# Nanobody substitutions at a helical surface of a Bacillus DUF3219 protein

The starting design is a 122-residue nanobody that rests its three binding loops, CDR1 to CDR3, against helices of a DUF3219 family protein from Bacillus. All structures and binding effects described here are computed, and none has been measured.

Target sequence: MALHDTDKIDLVSTDNNNEDIVYLTIFDALDWEDEGEHTLLLQDKINTYLTFIENGEIYDTVPELIGKAKFVIRVIAKHELNEYGTQFYHLVRDQLHGAGYGLQFNQRTPNNN

Starting nanobody: QVQLQESGGGLVQAGGSLRLSCAASGNTALAKGFGWYRQAPGKERELVAGITIRGSTDYADSVKGRFTISRDNAKNTVYLQMNSLKPEDTAVYYCAVAIHAGLLGGGSKYYWGQGTQVTVSS

A model of the two together, with the target as the first chain:
Amino acid sequence: MALHDTDKIDLVSTDNNNEDIVYLTIFDALDWEDEGEHTLLLQDKINTYLTFIENGEIYDTVPELIGKAKFVIRVIAKHELNEYGTQFYHLVRDQLHGAGYGLQFNQRTPNNN
Amino acid sequence: QVQLQESGGGLVQAGGSLRLSCAASGNTALAKGFGWYRQAPGKERELVAGITIRGSTDYADSVKGRFTISRDNAKNTVYLQMNSLKPEDTAVYYCAVAIHAGLLGGGSKYYWGQGTQVTVSS
């Protein structure tokens, strides 16, 4: 499950306080030792998520979302970002913003499991 | 946002080979894939070869077995190796990248290079 399954959607949800916002969540358990492979997997996974939205499959799969158009890609990561990962996510955020999508990055902590 | 620069075109005898290069600059972090297209005089632009971020490839039937698309991720460069060239391969060759345009933008936005001429003589 998670990042290596780049053709799958890990989780779709809505915001408890703003039901107009739809989160598409990636669970990322990789550390940043193989930076090239890590970013390739992220690129492939995010492309799968955006295609799922843009071809309308998200509405077919989760009909309760019909009428919602505010989408945020959310990454829940086991490991903190290094400088390479931080730079990568700046580029990703810029491209997502240009296409009208949001991005959230959250690192899991041991106490927030 | 993305700029593409082709190189490697030229004049070659039938049966010869050329290698085209496409250097990408700007933000390609979420590129869907890259492709080589060609347009001969009086004809529509056609896809020759495509490659995804993970390296999966696709080819027009007319070039299968003769052309190979590849990508060097570190150099952000896409290549087209063209072997066993025929006069009918004569065209301007264009590199392209597809980027997500979002729900309202129709799904994809394409960025194109300026093209490089390939001429195959008999």

Numbering runs sequentially along each chain, without an antibody scheme. In CDR1, Asn27 through Ala31 lie across target Gln43, Ile46, Asn47, Leu91, Val92, Gln95 and Leu96. In CDR2, Ile53 and Arg54 meet target Leu40, Gln43 and Asp44, while His100 of CDR3 reaches target Asn47, Leu50 and Glu54. Each mutant is built from and compared with the incumbent, the best design so far.

## 1. Binder position 30

The first mutant has isoleucine in place of Leu30, which contacts target Ile46, Val92, Gln95 and Leu96. The substitution is predicted to impair binding and is dropped. Ile30 trades target Ile46 and Val92 for Leu50, and Gly102 loses its backbone hydrogen bond to target Glu54. In this setting, branching nearer the backbone may reseat the loops.

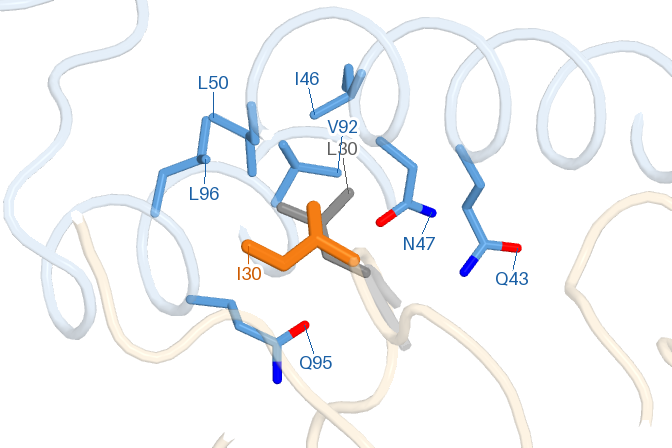
Isoleucine in place of Leu30 near target Ile46, Leu50 and Val92, with the old side chain gray, the new one orange and target residues blue. In every panel, a dashed line is a polar contact in that particular model; the discussion ignores those that don't recur across predictions.

## 2. Binder position 31

Tyrosine goes in place of Ala31, whose backbone hydrogen-bonds to target Asn47. This is predicted to improve binding, and the mutant becomes the incumbent. The bond persists, while Leu30 shifts from target Val92 and Gln95 toward Gln43. The ring makes no target contact, so the contacts leave the gain unexplained.

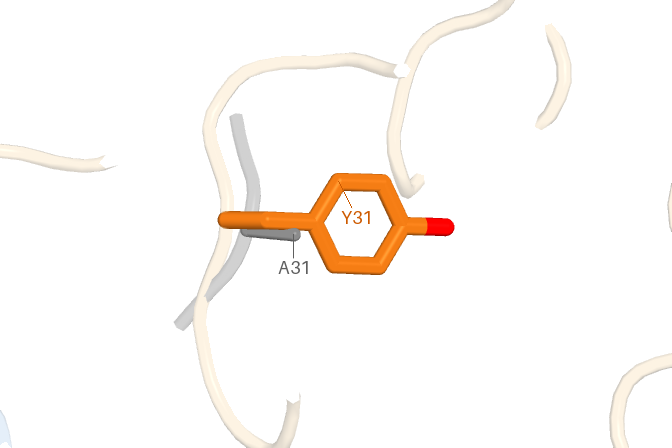
Tyrosine in place of Ala31, with no target residue close enough to draw.

## 3. Binder positions 27, 30 and 102

This mutant has glutamine in place of Asn27, phenylalanine in place of Leu30 and asparagine in place of Gly102. Asn27 hydrogen-bonds to target Leu91 and Gln95, Leu30 contacts target Gln43, Ile46 and Leu96, and Gly102 bonds to target Glu54. The combination is predicted to impair binding severely. No reliable complex emerges, and no single substitution can be blamed.

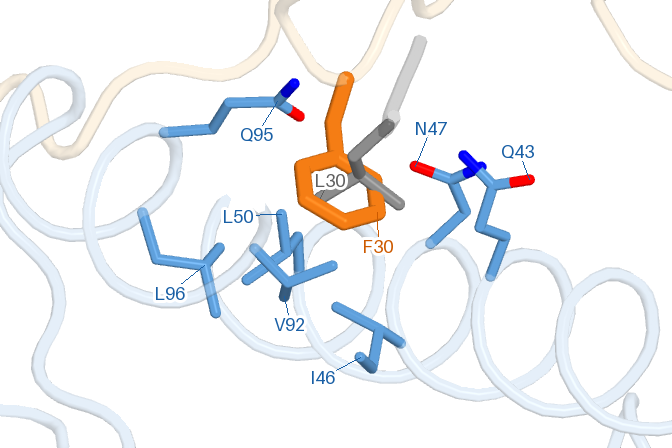
Phenylalanine in place of Leu30, near target Ile46, Val92 and Leu96.

## 4. Binder position 29

Phenylalanine is put in place of Ala29, which touches target Leu91 and bonds through its backbone to target Gln43. A large impairment of binding is predicted. The ring reaches target Phe88, but the Gln43 bond disappears, as does Asn27's backbone bond to target Gln95. Its bulk probably displaces the loop.

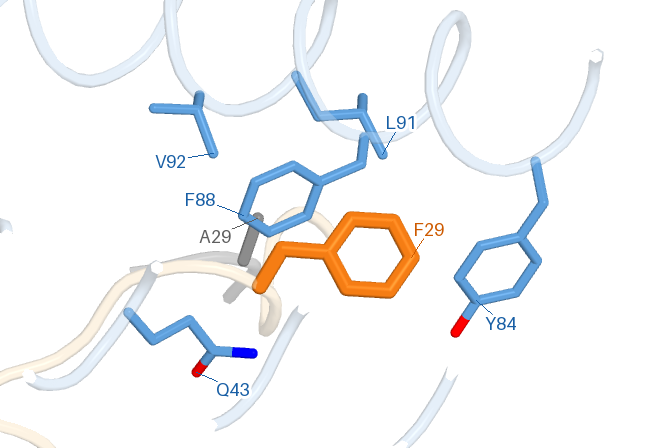
Phenylalanine in place of Ala29, near target Gln43, Phe88 and Leu91.

## 5. Binder positions 30, 53 and 101

Here asparagine stands in place of Leu30, aspartate in place of Ile53 and glycine in place of Ala101. Leu30 contacts target Ile46 and Leu96, the binder's Ile53 meets target Gln43 and Asp44, and Ala101 grazes target Glu54 and Ala99. Together they are predicted to impair binding greatly, and placement becomes uncertain. Lost hydrophobic contact and repulsion from target Asp44 are plausible but unseparated causes.

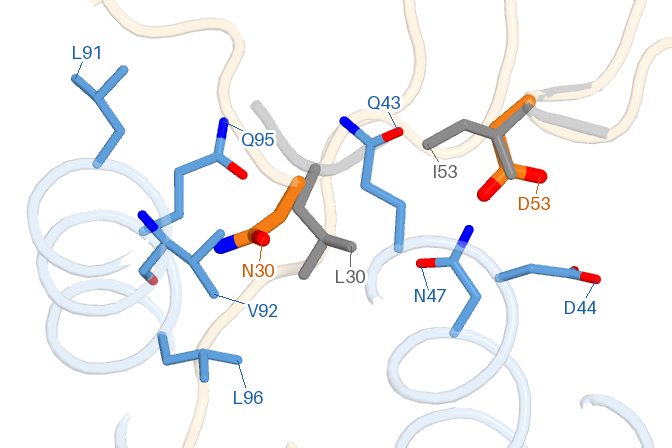
Asparagine in place of Leu30 and aspartate in place of Ile53, laid onto the incumbent's pose near target Gln43, Asp44 and Leu96.

## 6. Binder position 101

Leucine goes in place of Ala101, at the fringe of target Glu54 and Ala99. Binding is predicted to be strongly impaired, with no dependable docking. Although alanine makes little contact, there may be no room for a large side chain.

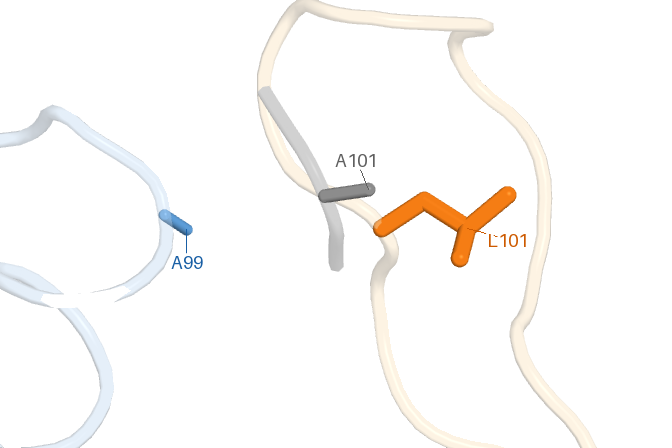
Leucine in place of Ala101, beside target Ala99.

## 7. Binder position 29

This mutant carries threonine in place of Ala29, the neighbor of target Gln43 and Leu91. It is predicted to improve binding and becomes the incumbent. Thr29 keeps those contacts, reaches target Phe88 and adds a backbone bond to target Gln95, while Arg54 gains a hydrogen bond to target Thr6. Threonine seems large enough to fill the space without displacing the backbone.

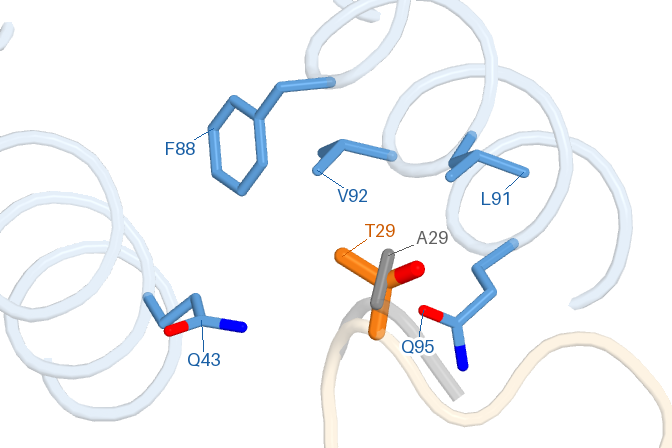
Threonine in place of Ala29, near target Gln43, Phe88, Leu91 and Gln95.

## 8. Binder positions 30, 98 and 104

The substitutions are isoleucine in place of Leu30, glutamate in place of Ala98 and glycine in place of Leu104. Of the old residues, only Leu30 steadily contacts the target, at Gln43, Ile46, Val92, Gln95 and Leu96. The set is predicted to improve binding, and all three are carried forward.

Ile30 rests against target Gln95 instead of Leu96, and Glu98 and Gly104 have no lasting target contact. Asn27 and Thr29 lose packing against target Leu91, and Lys32 loses a salt bridge to target Glu54. These changes do not explain the gain. Since isoleucine alone was unfavorable in mutant 1, either the CDR3 substitutions or the altered neighbors may matter.

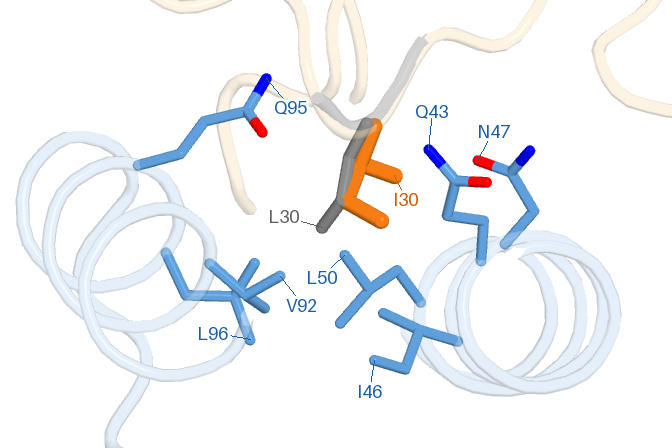
Isoleucine in place of Leu30, near target Gln43, Ile46, Val92 and Gln95.

## 9. Binder position 30

Phenylalanine is introduced in place of Ile30, which sits among target Gln43, Ile46, Val92 and Gln95. The substitution is predicted to impair binding sharply. The ring also reaches target Asn47, Leu50 and Leu96, but Thr29 loses its backbone bond to target Gln43. Wider contact probably comes at the cost of loop fit.

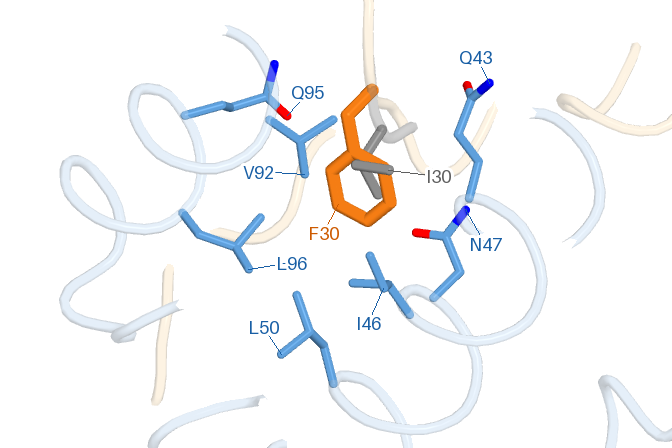
Phenylalanine in place of Ile30, near target Ile46, Asn47, Leu50 and Leu96.

## 10. Binder positions 27, 30 and 100

This mutant has leucine in place of Asn27, tyrosine in place of Ile30 and tyrosine in place of His100. Asn27 bonds to target Leu91 and Gln95, Ile30 contacts target Ile46 and Val92, and His100 bonds to target Asn47 and Glu54. A severe impairment of binding is predicted, without a credible pose. Lost hydrogen bonds and crowding could both contribute.

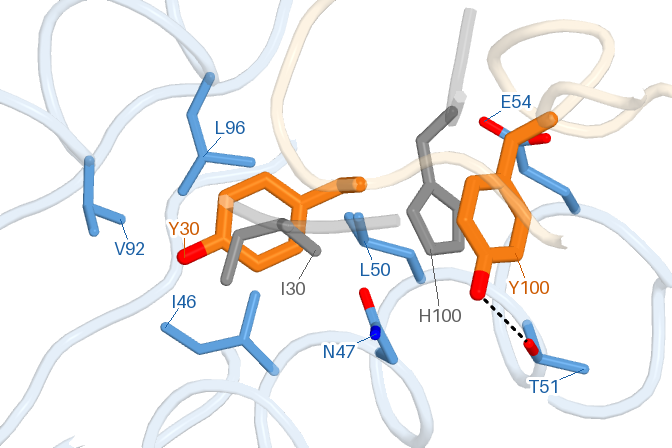
Tyrosines in place of Ile30 and His100, near target Ile46, Asn47, Glu54 and Val92.

## 11. Binder positions 30, 31 and 101

Leucine goes in place of Ile30, valine in place of Tyr31 and serine in place of Ala101. The old residues respectively contact target Ile46 and Val92, bond to target Asn47, and brush target Glu54 and Ala99. The mutant is predicted to impair binding greatly. Val31 and Ser101 preserve their predecessors' contacts, but Leu30 loses target Gln43 and Val92, and Thr29 leaves target Phe88. Giving up the favorable tyrosine may contribute, though its effect is not isolated.

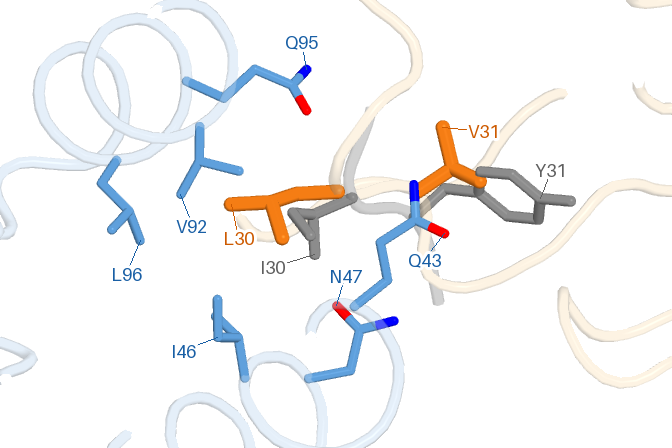
Leucine in place of Ile30 and valine in place of Tyr31, near target Ile46, Asn47 and Val92.

## 12. Binder position 100

Proline stands in place of His100, which hydrogen-bonds to target Asn47 and Glu54 and touches target Leu50. Binding is predicted to be heavily impaired. Only the Leu50 contact survives, and Leu103 withdraws from target Ile53 and Glu54. Proline cannot donate hydrogen bonds, and its rigid ring may also reshape CDR3.

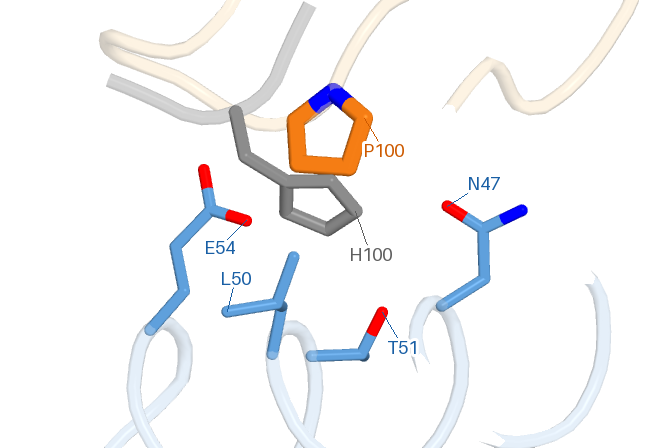
Proline in place of His100, near target Asn47, Leu50 and Glu54.

## 13. Binder positions 28, 100 and 102

This mutant has aspartate in place of Thr28, threonine in place of His100 and methionine in place of Gly102. Thr28 grazes target Gln95, while His100 and Gly102 both bond to target Glu54. The combination is predicted to impair binding severely and yields no trustworthy pose. Disturbing both partners of target Glu54 is one possible cause.

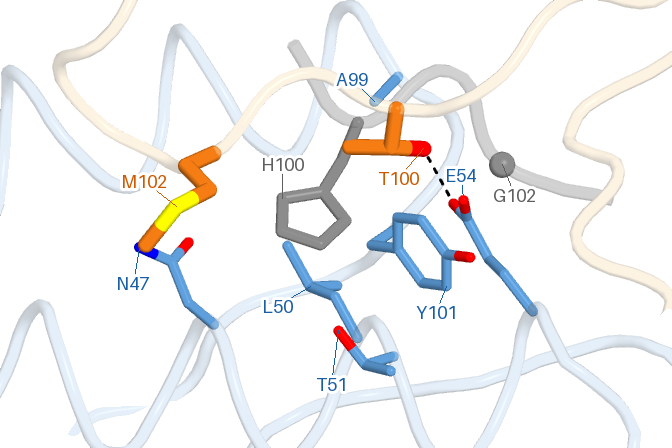
Threonine in place of His100 and methionine in place of Gly102, near target Asn47, Glu54 and Tyr101.

## 14. Binder position 28

Aspartate in place of Thr28, which only skims target Gln95, is now tested alone. It is predicted to impair binding strongly. Asp28 settles against target Gln95, while Asn27 loses its bonds to target Leu91 and Gln95. Displacing Asn27 apparently outweighs a regained salt bridge between Lys32 and target Glu54.

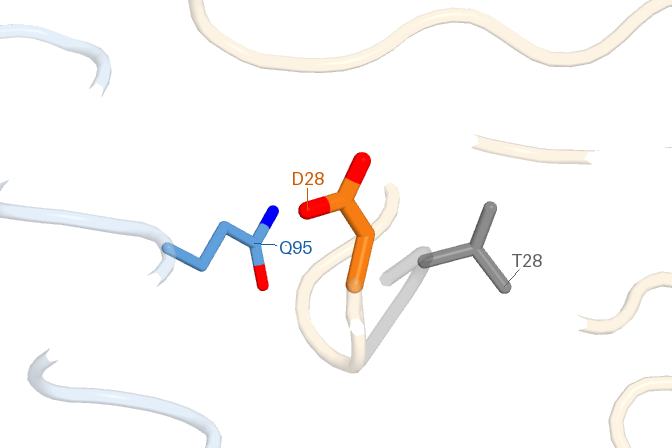
Aspartate in place of Thr28, beside target Gln95.

## 15. Binder position 100

Lysine is put in place of His100, the hydrogen-bond partner of target Asn47 and Glu54. The prediction is a large impairment of binding, with no well-defined complex. Lysine could pair with glutamate, but its flexible chain probably cannot bridge both partners as the imidazole ring does.

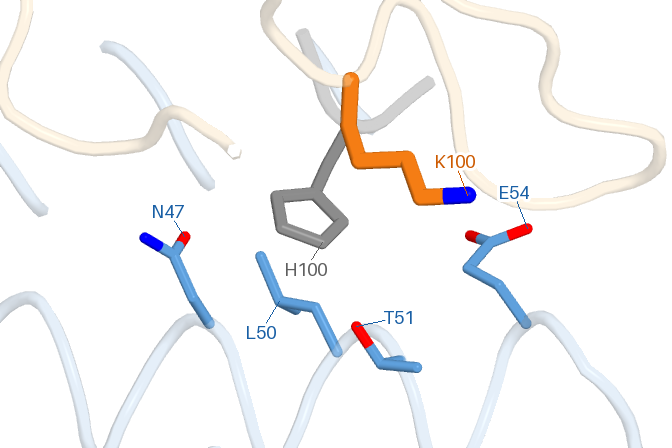
Lysine in place of His100, near target Asn47, Leu50 and Glu54.

## 16. Binder position 32

Asparagine goes in place of Lys32, which lightly contacts target Asn47, Thr51 and Glu54. This is predicted to impair binding greatly. The nanobody adopts a different pose, with Asn32 touching target Leu11 and bonding to the backbone of target Asp10 and Val12. Lysine's charge near target Glu54 may help favor the original placement.

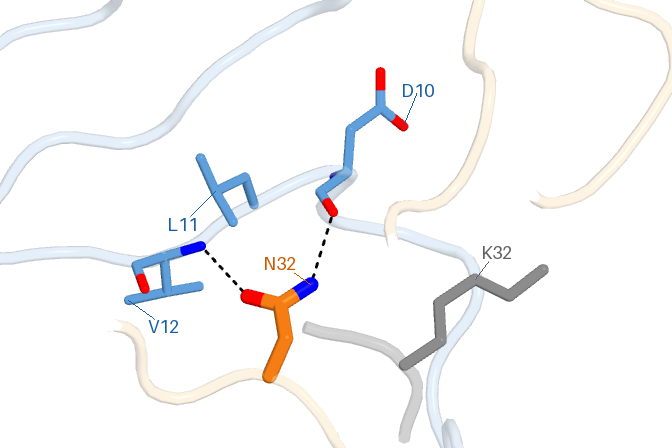
Asparagine in place of Lys32, near target Asp10, Leu11 and Val12, with the old binder laid onto the new pose.

## 17. Binder position 31

This mutant has arginine in place of Tyr31, which engages target Asn47 through its backbone. Binding is predicted to be severely impaired, and the complex cannot be modelled reliably. Target contacts offer no explanation, though tyrosine may support the loop's shape in a way arginine cannot.

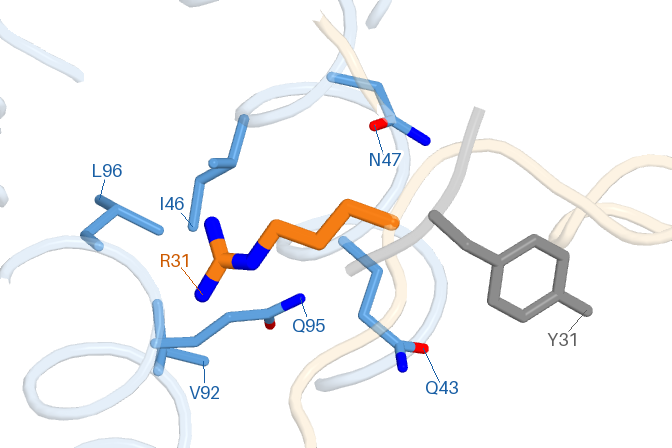
Arginine in place of Tyr31, laid onto the incumbent's pose near target Gln43, Ile46 and Asn47.

## 18. Binder position 29

Leucine stands in place of Thr29, which touches target Phe88 and bonds to target Gln43. The substitution is predicted to impair binding. Leu29 adds contacts with target Leu91, Val92 and Gln95, but Asn27 loses its backbone bond to target Gln95, and Leu103 leaves target Ile53 and Glu54. Like phenylalanine, leucine seems too large here, though the penalty is milder.

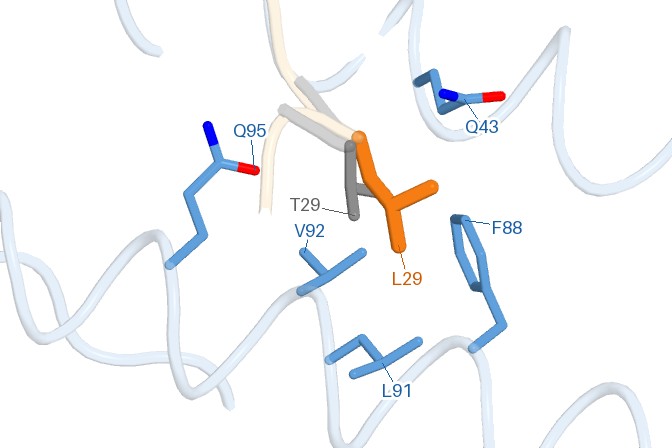
Leucine in place of Thr29, near target Phe88, Leu91, Val92 and Gln95.

## 19. Binder positions 54, 99 and 101

The substitutions are tyrosine in place of Arg54, valine in place of Ile99 and valine in place of Ala101. Arg54 contacts target Leu40 and Asp44, Ile99 grazes target Gln95, and Ala101 brushes target Glu54 and Ala99. Together they are predicted to impair binding greatly, leaving the pose unresolved. Removing a positive charge beside target Asp44 or crowding position 101 could be responsible.

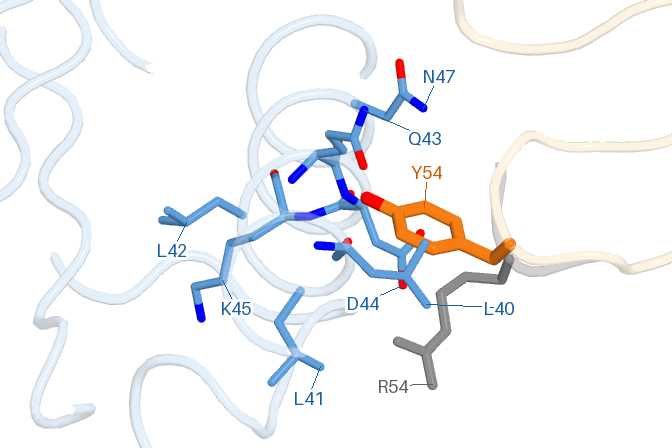
Tyrosine in place of Arg54, laid onto the incumbent's pose near target Leu40 and Asp44.

## The resulting design and the target's preferences

Mutant 8 is the best design overall, differing from the start by Thr29, Ile30, Tyr31, Glu98 and Gly104. It is predicted to improve binding greatly over the start, and its interface is modelled with confidence.

Final nanobody: QVQLQESGGGLVQAGGSLRLSCAASGNTTIYKGFGWYRQAPGKERELVAGITIRGSTDYADSVKGRFTISRDNAKNTVYLQMNSLKPEDTAVYYCAVEIHAGLGGGGSKYYWGQGTQVTVSS

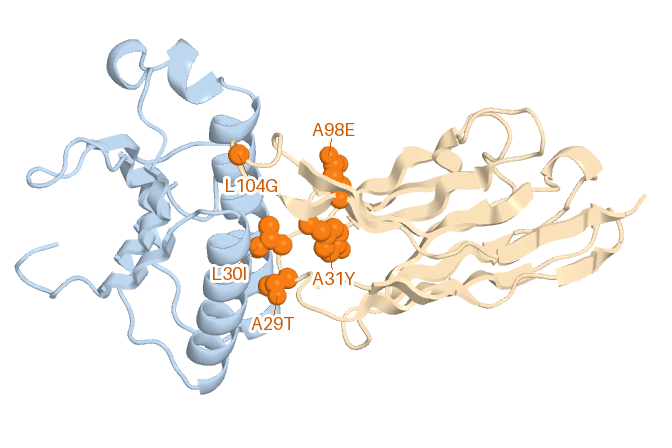
The final complex, with the target pale blue, the binder pale orange and side chains that differ from the start as orange spheres.

The predictions favor a CDR1 that preserves its hydrogen bonds to target Gln43, Asn47, Leu91 and Gln95. That means keeping Asn27 and Thr28, with compact threonine at position 29 beside target Phe88. Position 30 suits an aliphatic side chain against target Ile46 and Val92, with the choice of leucine or isoleucine apparently depending on context. Tyrosine is favored at position 31 and lysine at 32, despite little direct side-chain contact.

In CDR3, the predictions favor histidine at position 100, bridging target Asn47 and Glu54, followed by a small alanine. Gly102 and Leu103 complete this edge, with Leu103 against target Ile53 and Phe71. The binder's Ile53 and Arg54 cover target Leu40, Gln43 and Asp44, but they and Gly102 are never varied alone, so their requirements are less certain.

The predictions disfavor aspartate at 28, bulk at 29, 30 or 101, arginine at 31, asparagine at 32, and proline or lysine at 100. On this surface, extra hydrophobic contact is not expected to help when it costs the loops their hydrogen bonds.